Editing a nanobody against a Burkholderiales Rieske 2Fe-2S domain-containing protein

The target Rieske protein, possibly just one domain of it: MAEAPYQDVADLSSLPPGAQLRVTLGATALLLCHEAATGQVWALKNSCPHAFQPFDGGVVSSGTIQCPKHGACFDLASGRATNRITARPITVYAVHIEGDRILVSTQPTVPTEELTQTRSS

The starting nanobody: QVQLVESGGGLVQAGDSLRLSCAASGRTSSIFEMGWFRQAPGKERERVASIDLGGGSTDYADSVKGRFTISRDNAKRTLYLQMNTLKPEDTAVYYCAAKGLDLTIYWGQGTQVTVSS

The predicted pose of the binder on its target:
Amino acid sequence: MAEAPYQDVADLSSLPPGAQLRVTLGATALLLCHEAATGQVWALKNSCPHAFQPFDGGVVSSGTIQCPKHGACFDLASGRATNRITARPITVYAVHIEGDRILVSTQPTVPTEELTQTRSS
Amino acid sequence: QVQLVESGGGLVQAGDSLRLSCAASGRTSSIFEMGWFRQAPGKERERVASIDLGGGSTDYADSVKGRFTISRDNAKRTLYLQMNTLKPEDTAVYYCAAKGLDLTIYWGQGTQVTVSS
Repeated sequence: MAEAPYQDVADLSSLPPGAQLRVTLGATALLLCHEAATGQVWALKNSCPHAFQPFDGGVVSSGTIQCPKHGACFDLASGRATNRITARPITVYAVHIEGDRILVSTQPTVPTEELTQTRSS
Repeated sequence: QVQLVESGGGLVQAGDSLRLSCAASGRTSSIFEMGWFRQAPGKERERVASIDLGGGSTDYADSVKGRFTISRDNAKRTLYLQMNTLKPEDTAVYYCAAKGLDLTIYWGQGTQVTVSS
């Protein structure tokens, strides 16, 4: 099965542990986040669904980012909201590190329930 | 460098529909997301609906889900908000917003929507 294409967006040295970096994926603004405690690098659309605000400076902990403006929290693996400030998810992207390059999938992870016609039980 | 002009507001009765329009001009090629926000007196401005211009995915506030529809005419650089089954609680100034790749947020001047019971 074909893998989604990945785009090289940054040098890992430009994103030290604990740092965040704005990048572009096609026509979309992203934020990269290097979580210091785990070493995980995360990618998300840089627009909070609550207020249109950027996520820059939002606290990243345990795979979760908190929007710095109003405190809405989101799981960075799935995009799901994790506290009750909003029910609306964020758009997240898979990240692969190859050598010193940060690669981001061009196919976003869609946390809203997919259109499935078989969910009546 | 991006200008947004809203139109279509007005005074209507509960249960009526309205369609808001937002004309975008200027350097619009850098815009990756657009949306509608509203602000009632004494309240903070809240997002009503948004659309990602790259993939076309949409998002709605829970209070309007199922009643409002955001859409865009790419050829005319126009954003729309179809508002059905309006309620008095929808009374607000409605603002068009656009977000550029440099993360600048551009705002329109707003259009008043008033829904009488």

The site centres on target F52, a loop residue surrounded by the binder's E33, F37, S50, A97, K99 and I105. Target K45 forms salt bridges with binder E33 and D52, and target R88 pairs with binder D59. Binder F32 and L101 rest against target strand residues T28 and A29.

All structures and changes in binding are computer predictions, not laboratory measurements. Numbering runs sequentially along each chain and follows no antibody scheme. Each round starts from the best design so far, the incumbent, and is compared with it.

1. Problem: What does A97->R in CDR3 do? Solution: It ranks worse, and the starting design remains the incumbent. The methyl group of A97 sits against target F52, whereas the arginine variant cannot be placed reliably on the target. A long, charged side chain probably fits poorly so close to the aromatic ring.

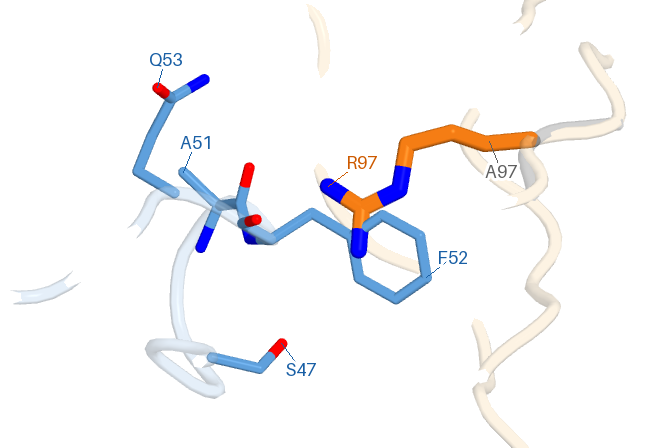
A97->R laid onto the earlier pose near target A51 and F52, with the old side chain gray, the new one orange and target residues blue. Throughout, dashed lines are the polar contacts of just the one model drawn; the text follows the consensus of the predictions, so the two can differ.

2. Problem: How does G54->V in CDR2 fare? Solution: It is expected to enhance affinity and is carried forward. Glycine has no lasting contact with the target, while valine leans on target A27. The gain plausibly comes from covering a small nonpolar patch that glycine, lacking a side chain, cannot reach.

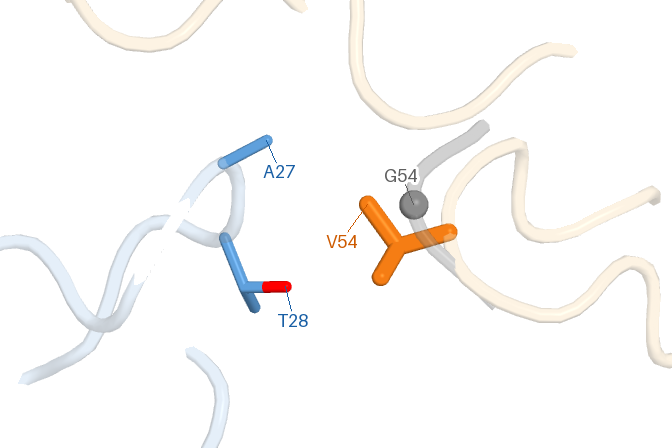
G54->V with target A27 and T28.

3. Problem: What follows from G35->V + D59->Y, in CDR1 and CDR2? Solution: The pair is predicted to be severely damaging and is dropped. In the incumbent, G35 grazes target F52 and D59 forms a salt bridge with target R88; the variant has no dependable binding geometry. Valine may crowd the ring, and tyrosine removes the negative charge, but this round cannot divide the blame.

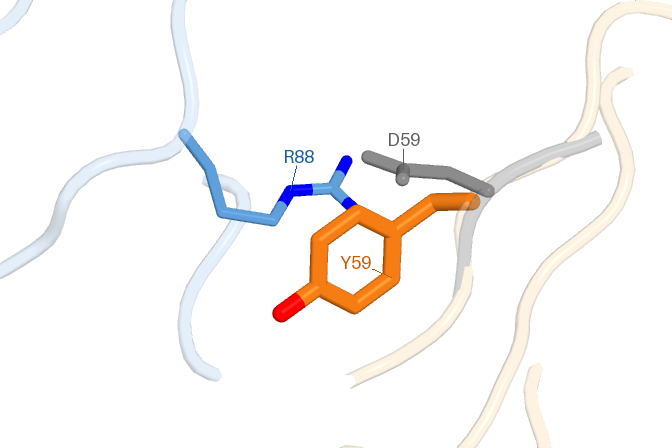
D59->Y laid onto the earlier pose, with target R88.

4. Problem: What is the effect of L101->V in CDR3? Solution: It is predicted to be neutral, so leucine stays. L101 lies against target A27, T28 and A29, while the shorter valine only brushes target T24, A27 and A29. Binder V54 meanwhile picks up contact with target T28, which may offset the looser fit.

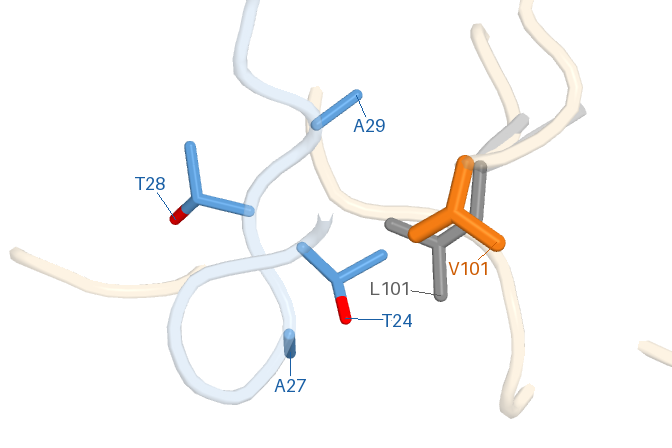
L101->V with target T24, A27, T28 and A29.

5. Problem: How does S50->Y in CDR2 compare? Solution: It ranks about level with the incumbent and is not kept. Like serine, tyrosine contacts target F52, and it adds a hydrogen bond to target K45. Elsewhere, the backbone of binder Y60 gains a hydrogen bond to target R88 and binder L103 meets target P54, but binder R47 loses its hydrogen bond to the backbone of target P49. The gains and the loss appear to balance.

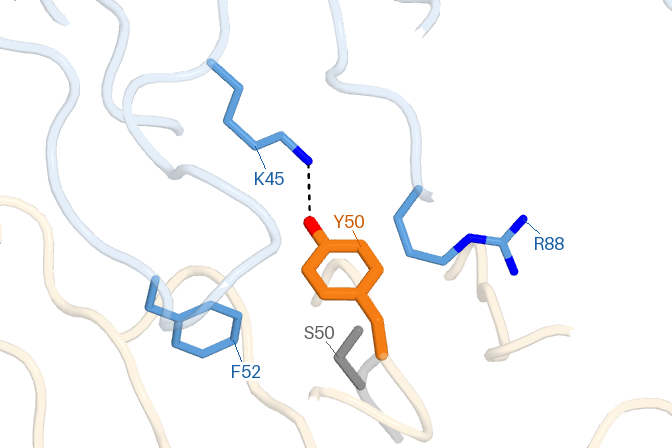
S50->Y with target K45, F52 and R88.

6. Problem: What comes of S57->N + L101->I, in CDR2 and CDR3? Solution: Predicted affinity is essentially unchanged, and the incumbent stands. Neither residue at position 57 engages the target consistently. Isoleucine keeps leucine's contacts with target A27, T28 and A29 and extends to T24. Together with round 4, this suggests that the patch accepts aliphatic side chains of several shapes.

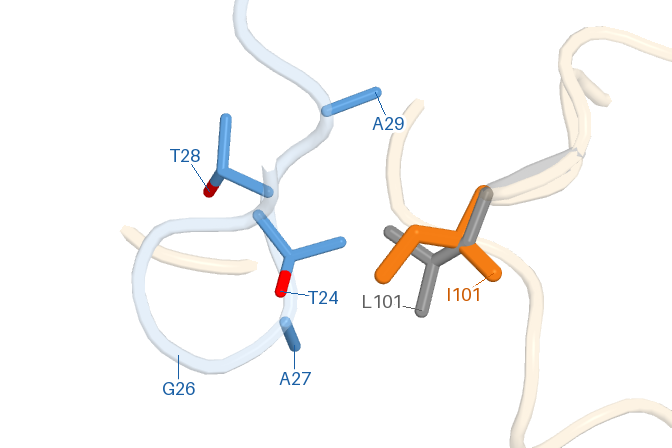
L101->I with target T24, A27, T28 and A29.

7. Problem: What happens with D52->G in CDR2? Solution: The variant is expected to be a much weaker binder and is discarded. Binder D52 forms a salt bridge with target K45, and without it no trustworthy complex emerges. Losing that charge pair is the likeliest cause, although glycine may also make the loop more flexible.

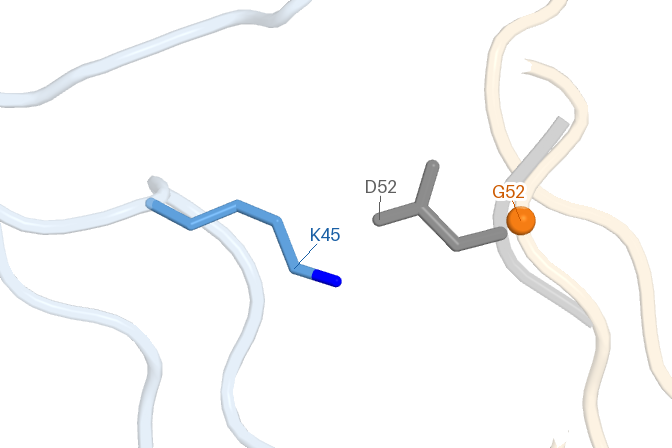
D52->G laid onto the earlier pose, with target K45.

8. Problem: What does the CDR2 edit S57->N do alone? Solution: It is predicted to be tolerated, with no real gain, so serine remains. S57 has no persistent partner on the target. Asparagine just reaches target P108, and the backbone of binder Y60 gains a hydrogen bond to target R88, but these additions seem to count for little.

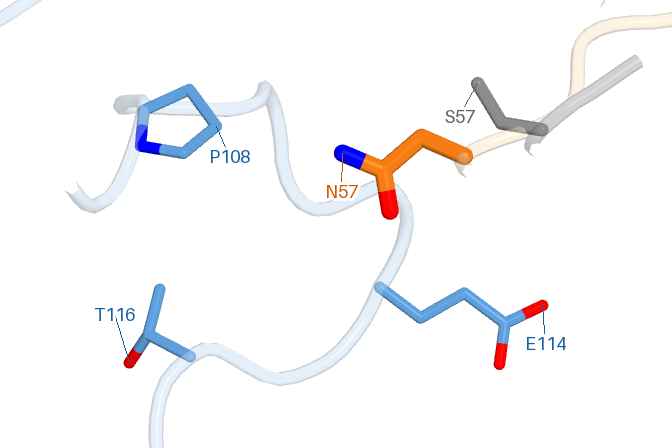
S57->N with target P108, E114 and T116.

9. Problem: Where does M34->Q in CDR1 rank? Solution: It ranks about the same, and methionine is retained. Both the old and the new residue make only glancing contact with target F52. This position usually points into the nanobody's own core, which may explain why the interface shows so little response to a more polar side chain.

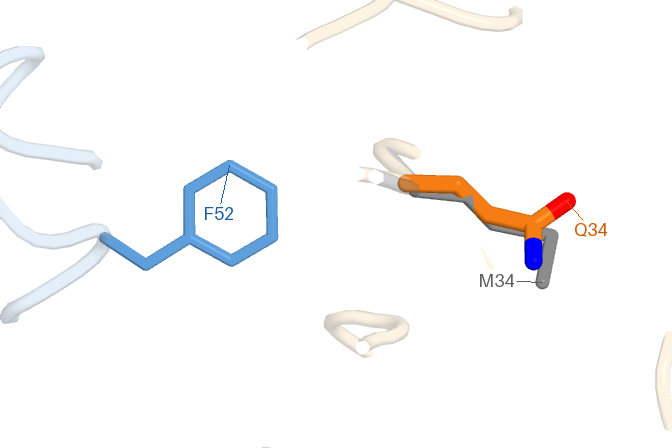
M34->Q with target F52.

10. Problem: How does S50->W in CDR2 turn out? Solution: It is predicted to be strongly deleterious and is rejected. Serine fits against target F52, but with tryptophan the binder's placement becomes uncertain. Since tyrosine is tolerated here, the position can take some bulk; the broader, fused rings of tryptophan probably exceed the space available.

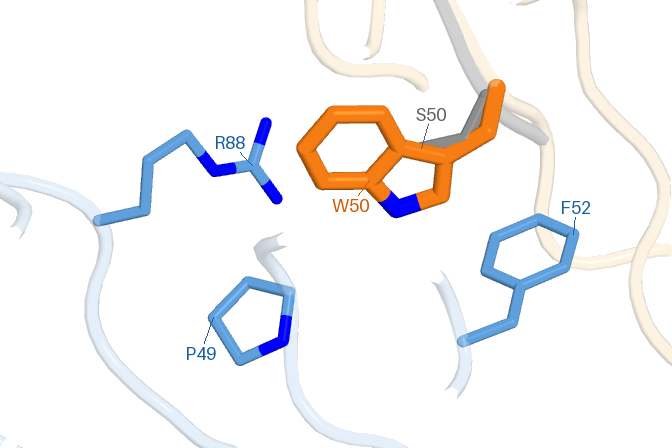
S50->W laid onto the earlier pose, with target P49, F52 and R88.

11. Problem: What results from K99->Y in CDR3? Solution: It ranks better and gives a new incumbent, which also carries V54. Lysine hydrogen-bonds to the backbone of target N46 and F52 and lies along target S47 and F52. Tyrosine keeps all of this except the hydrogen bond to F52. Its rigid ring may suit the neighbouring phenylalanine better, and it may spare the cost of partly burying a charge.

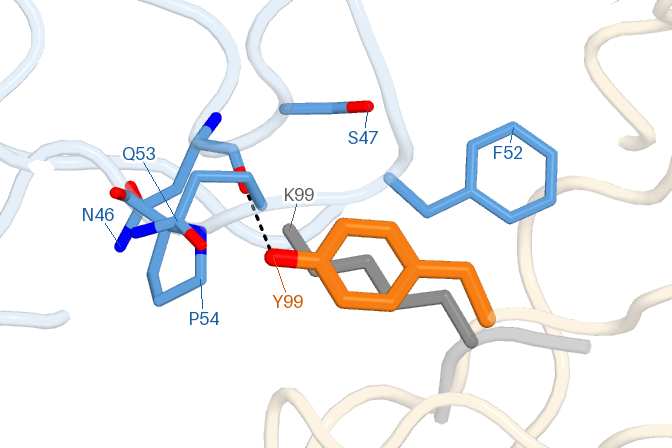
K99->Y with target N46, S47 and F52.

12. Problem: How does G35->A + S50->G, in CDR1 and CDR2, fare? Solution: The pair is expected to reduce affinity sharply, and neither edit is kept. Both positions border target F52, G35 lightly and S50 more closely, and the variant yields no convincing arrangement. The added methyl may intrude on the ring, or removing serine may leave it less supported; neither effect is isolated.

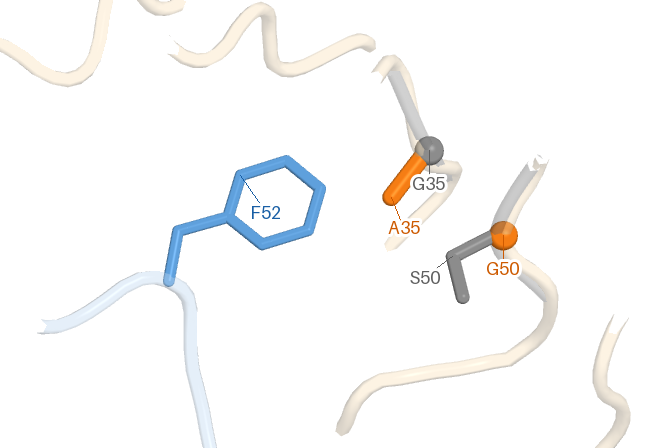
G35->A + S50->G laid onto the earlier pose, with target F52.

13. Problem: What about D59->E + Y99->R, in CDR2 and CDR3? Solution: This variant ranks far worse, leaving the incumbent in place. Beforehand, D59 pairs with target R88, though it also lies near the like-charged target E113, and Y99 engages target N46, S47 and F52. Afterwards, the contacts are too uncertain to read. The longer glutamate could misalign the salt bridge, or arginine could fit badly where lysine and tyrosine both fit.

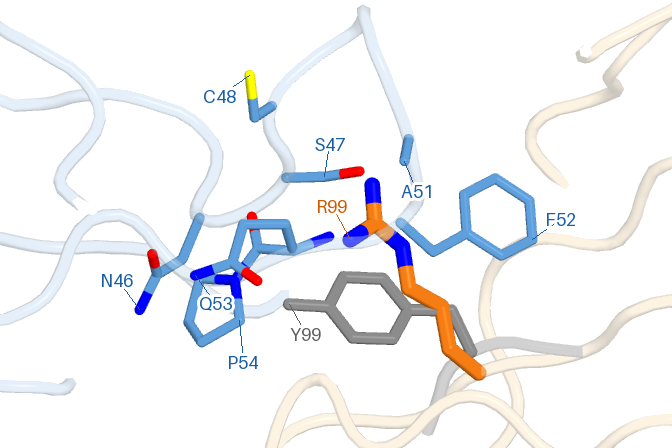
Y99->R laid onto the earlier pose, with target N46, S47 and F52.

14. Problem: What is the effect of S50->D + V54->I, both in CDR2? Solution: A far weaker binder is expected, so both edits are dropped. S50 adjoins target F52 and V54 adjoins target A27, but the variant has no well-defined position on the target. A carboxylate beside a nonpolar ring seems more disruptive than a slightly longer aliphatic side chain, though neither edit is tested alone.

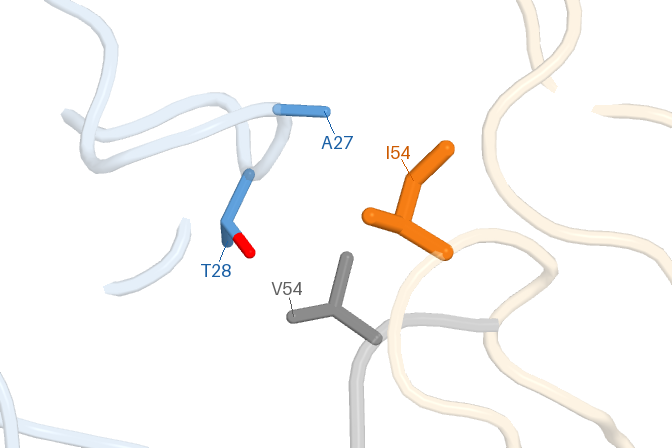
V54->I with target A27 and T28.

15. Problem: What does L103->I in CDR3 do? Solution: It is predicted to be highly damaging, and leucine stays. L103 nestles against target R22, N46 and P54, whereas the isoleucine variant gives no reliable complex. Branching nearer the backbone might disturb the fit or the loop's shape. The contacts do not explain why the loss is so large, when the same swap is tolerated at position 101.

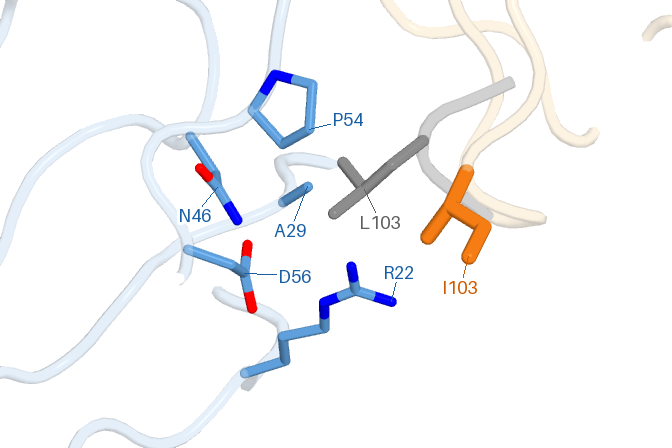
L103->I laid onto the earlier pose, with target R22, N46 and P54.

16. Problem: How does the CDR1 edit G35->V perform alone? Solution: It ranks much worse, so glycine is retained. G35 only skims target F52, yet with valine the binding mode is no longer credible. Glycine probably matters for the room it leaves the ring. This edit could by itself account for round 3, which leaves the effect of D59->Y unknown.

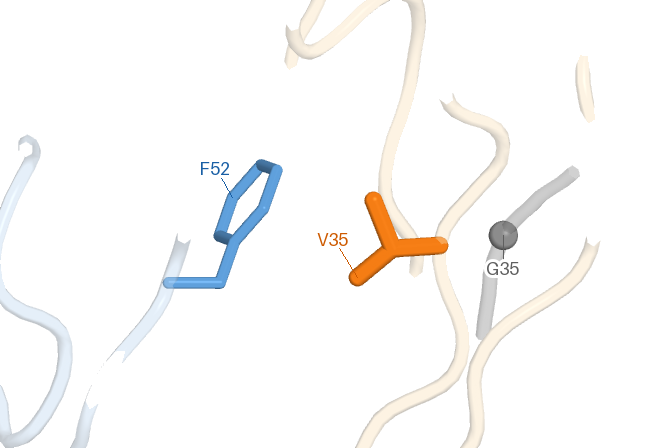
G35->V with target F52.

17. Problem: What follows from Y99->E in CDR3? Solution: It is expected to reduce affinity greatly and is set aside. Tyrosine covers target S47 and F52 and hydrogen-bonds to the backbone of target N46; no contacts can be assigned securely for glutamate. Unlike lysine or tyrosine, a charged glutamate cannot donate a side-chain hydrogen bond, and it offers less nonpolar surface. Either shortcoming may matter here.

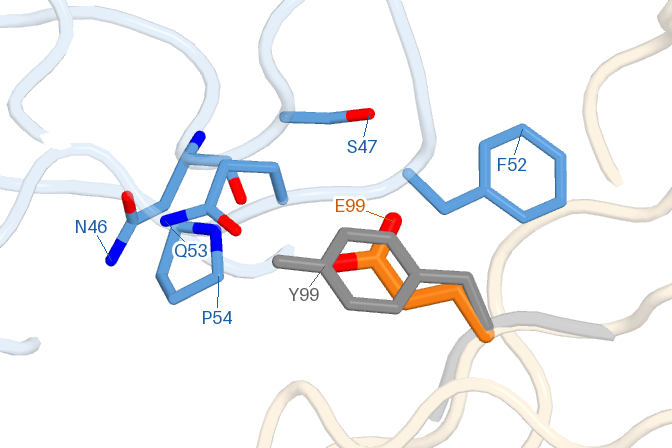
Y99->E laid onto the earlier pose, with target N46, S47 and F52.

18. Problem: What comes of G55->L + S57->T, both in CDR2? Solution: The pair is predicted to be highly advantageous, and both edits join the incumbent. Neither original residue holds a contact with the target. Leucine now settles against target P108, while threonine remains unengaged. The nonpolar contact with proline is the likelier source of the gain, but an effect of threonine on the loop cannot be excluded.

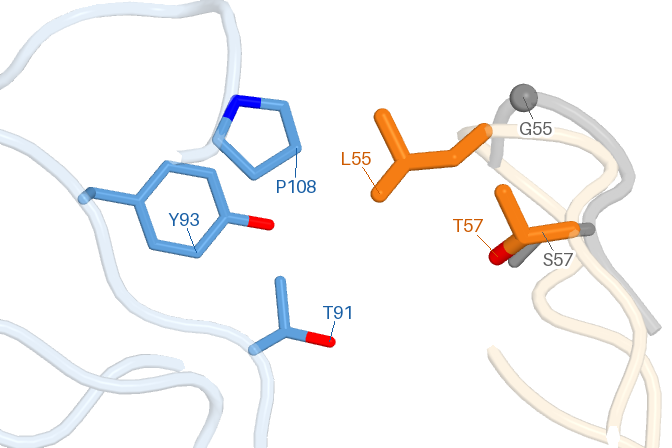
G55->L + S57->T with target T91, Y93 and P108.

The best design overall carries G54->V + G55->L + S57->T + K99->Y. It ranks far better than the start, and its interface is predicted with confidence.

Its sequence: QVQLVESGGGLVQAGDSLRLSCAASGRTSSIFEMGWFRQAPGKERERVASIDLVLGTTDYADSVKGRFTISRDNAKRTLYLQMNTLKPEDTAVYYCAAYGLDLTIYWGQGTQVTVSS

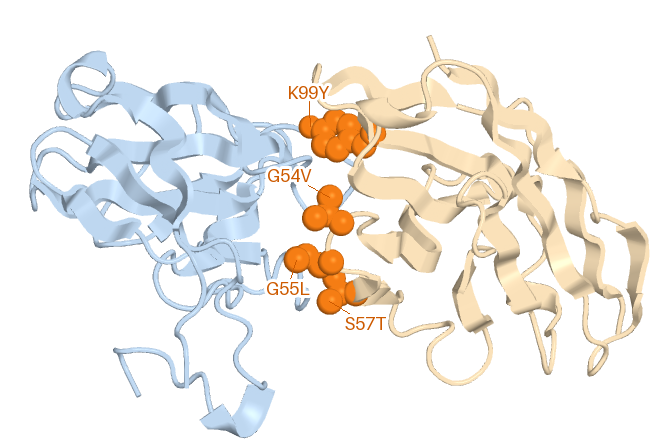
The whole final complex, with the target pale blue, the binder pale orange and side chains that differ from the start as orange spheres.

What does this target want from a binder? The predictions favor a close-fitting pocket around target F52, lined by binder E33, F37, S50, A97, Y99 and I105, with glycine at 35 apparently leaving room for the ring. Position 99 does best with tyrosine, which combines an aromatic surface with a hydrogen bond to the backbone of target N46. Position 50 accepts serine or tyrosine.

Around that pocket, the favored design places acidic E33 and D52 against target K45, and D59 against target R88, although only D52 is tested alone. Aliphatic side chains suit the surrounding patches: valine at 54 for target A27, leucine at 103 for target R22 and N46, and leucine at 55, introduced together with T57, for target P108. Position 101 takes leucine, valine or isoleucine about equally well.

The predictions argue against valine at 35, tryptophan at 50, glycine at 52, arginine at 97, glutamate at 99 and isoleucine at 103. Overall, they favor preserving the salt bridges and the space around target F52 while adding nonpolar contact from CDR2.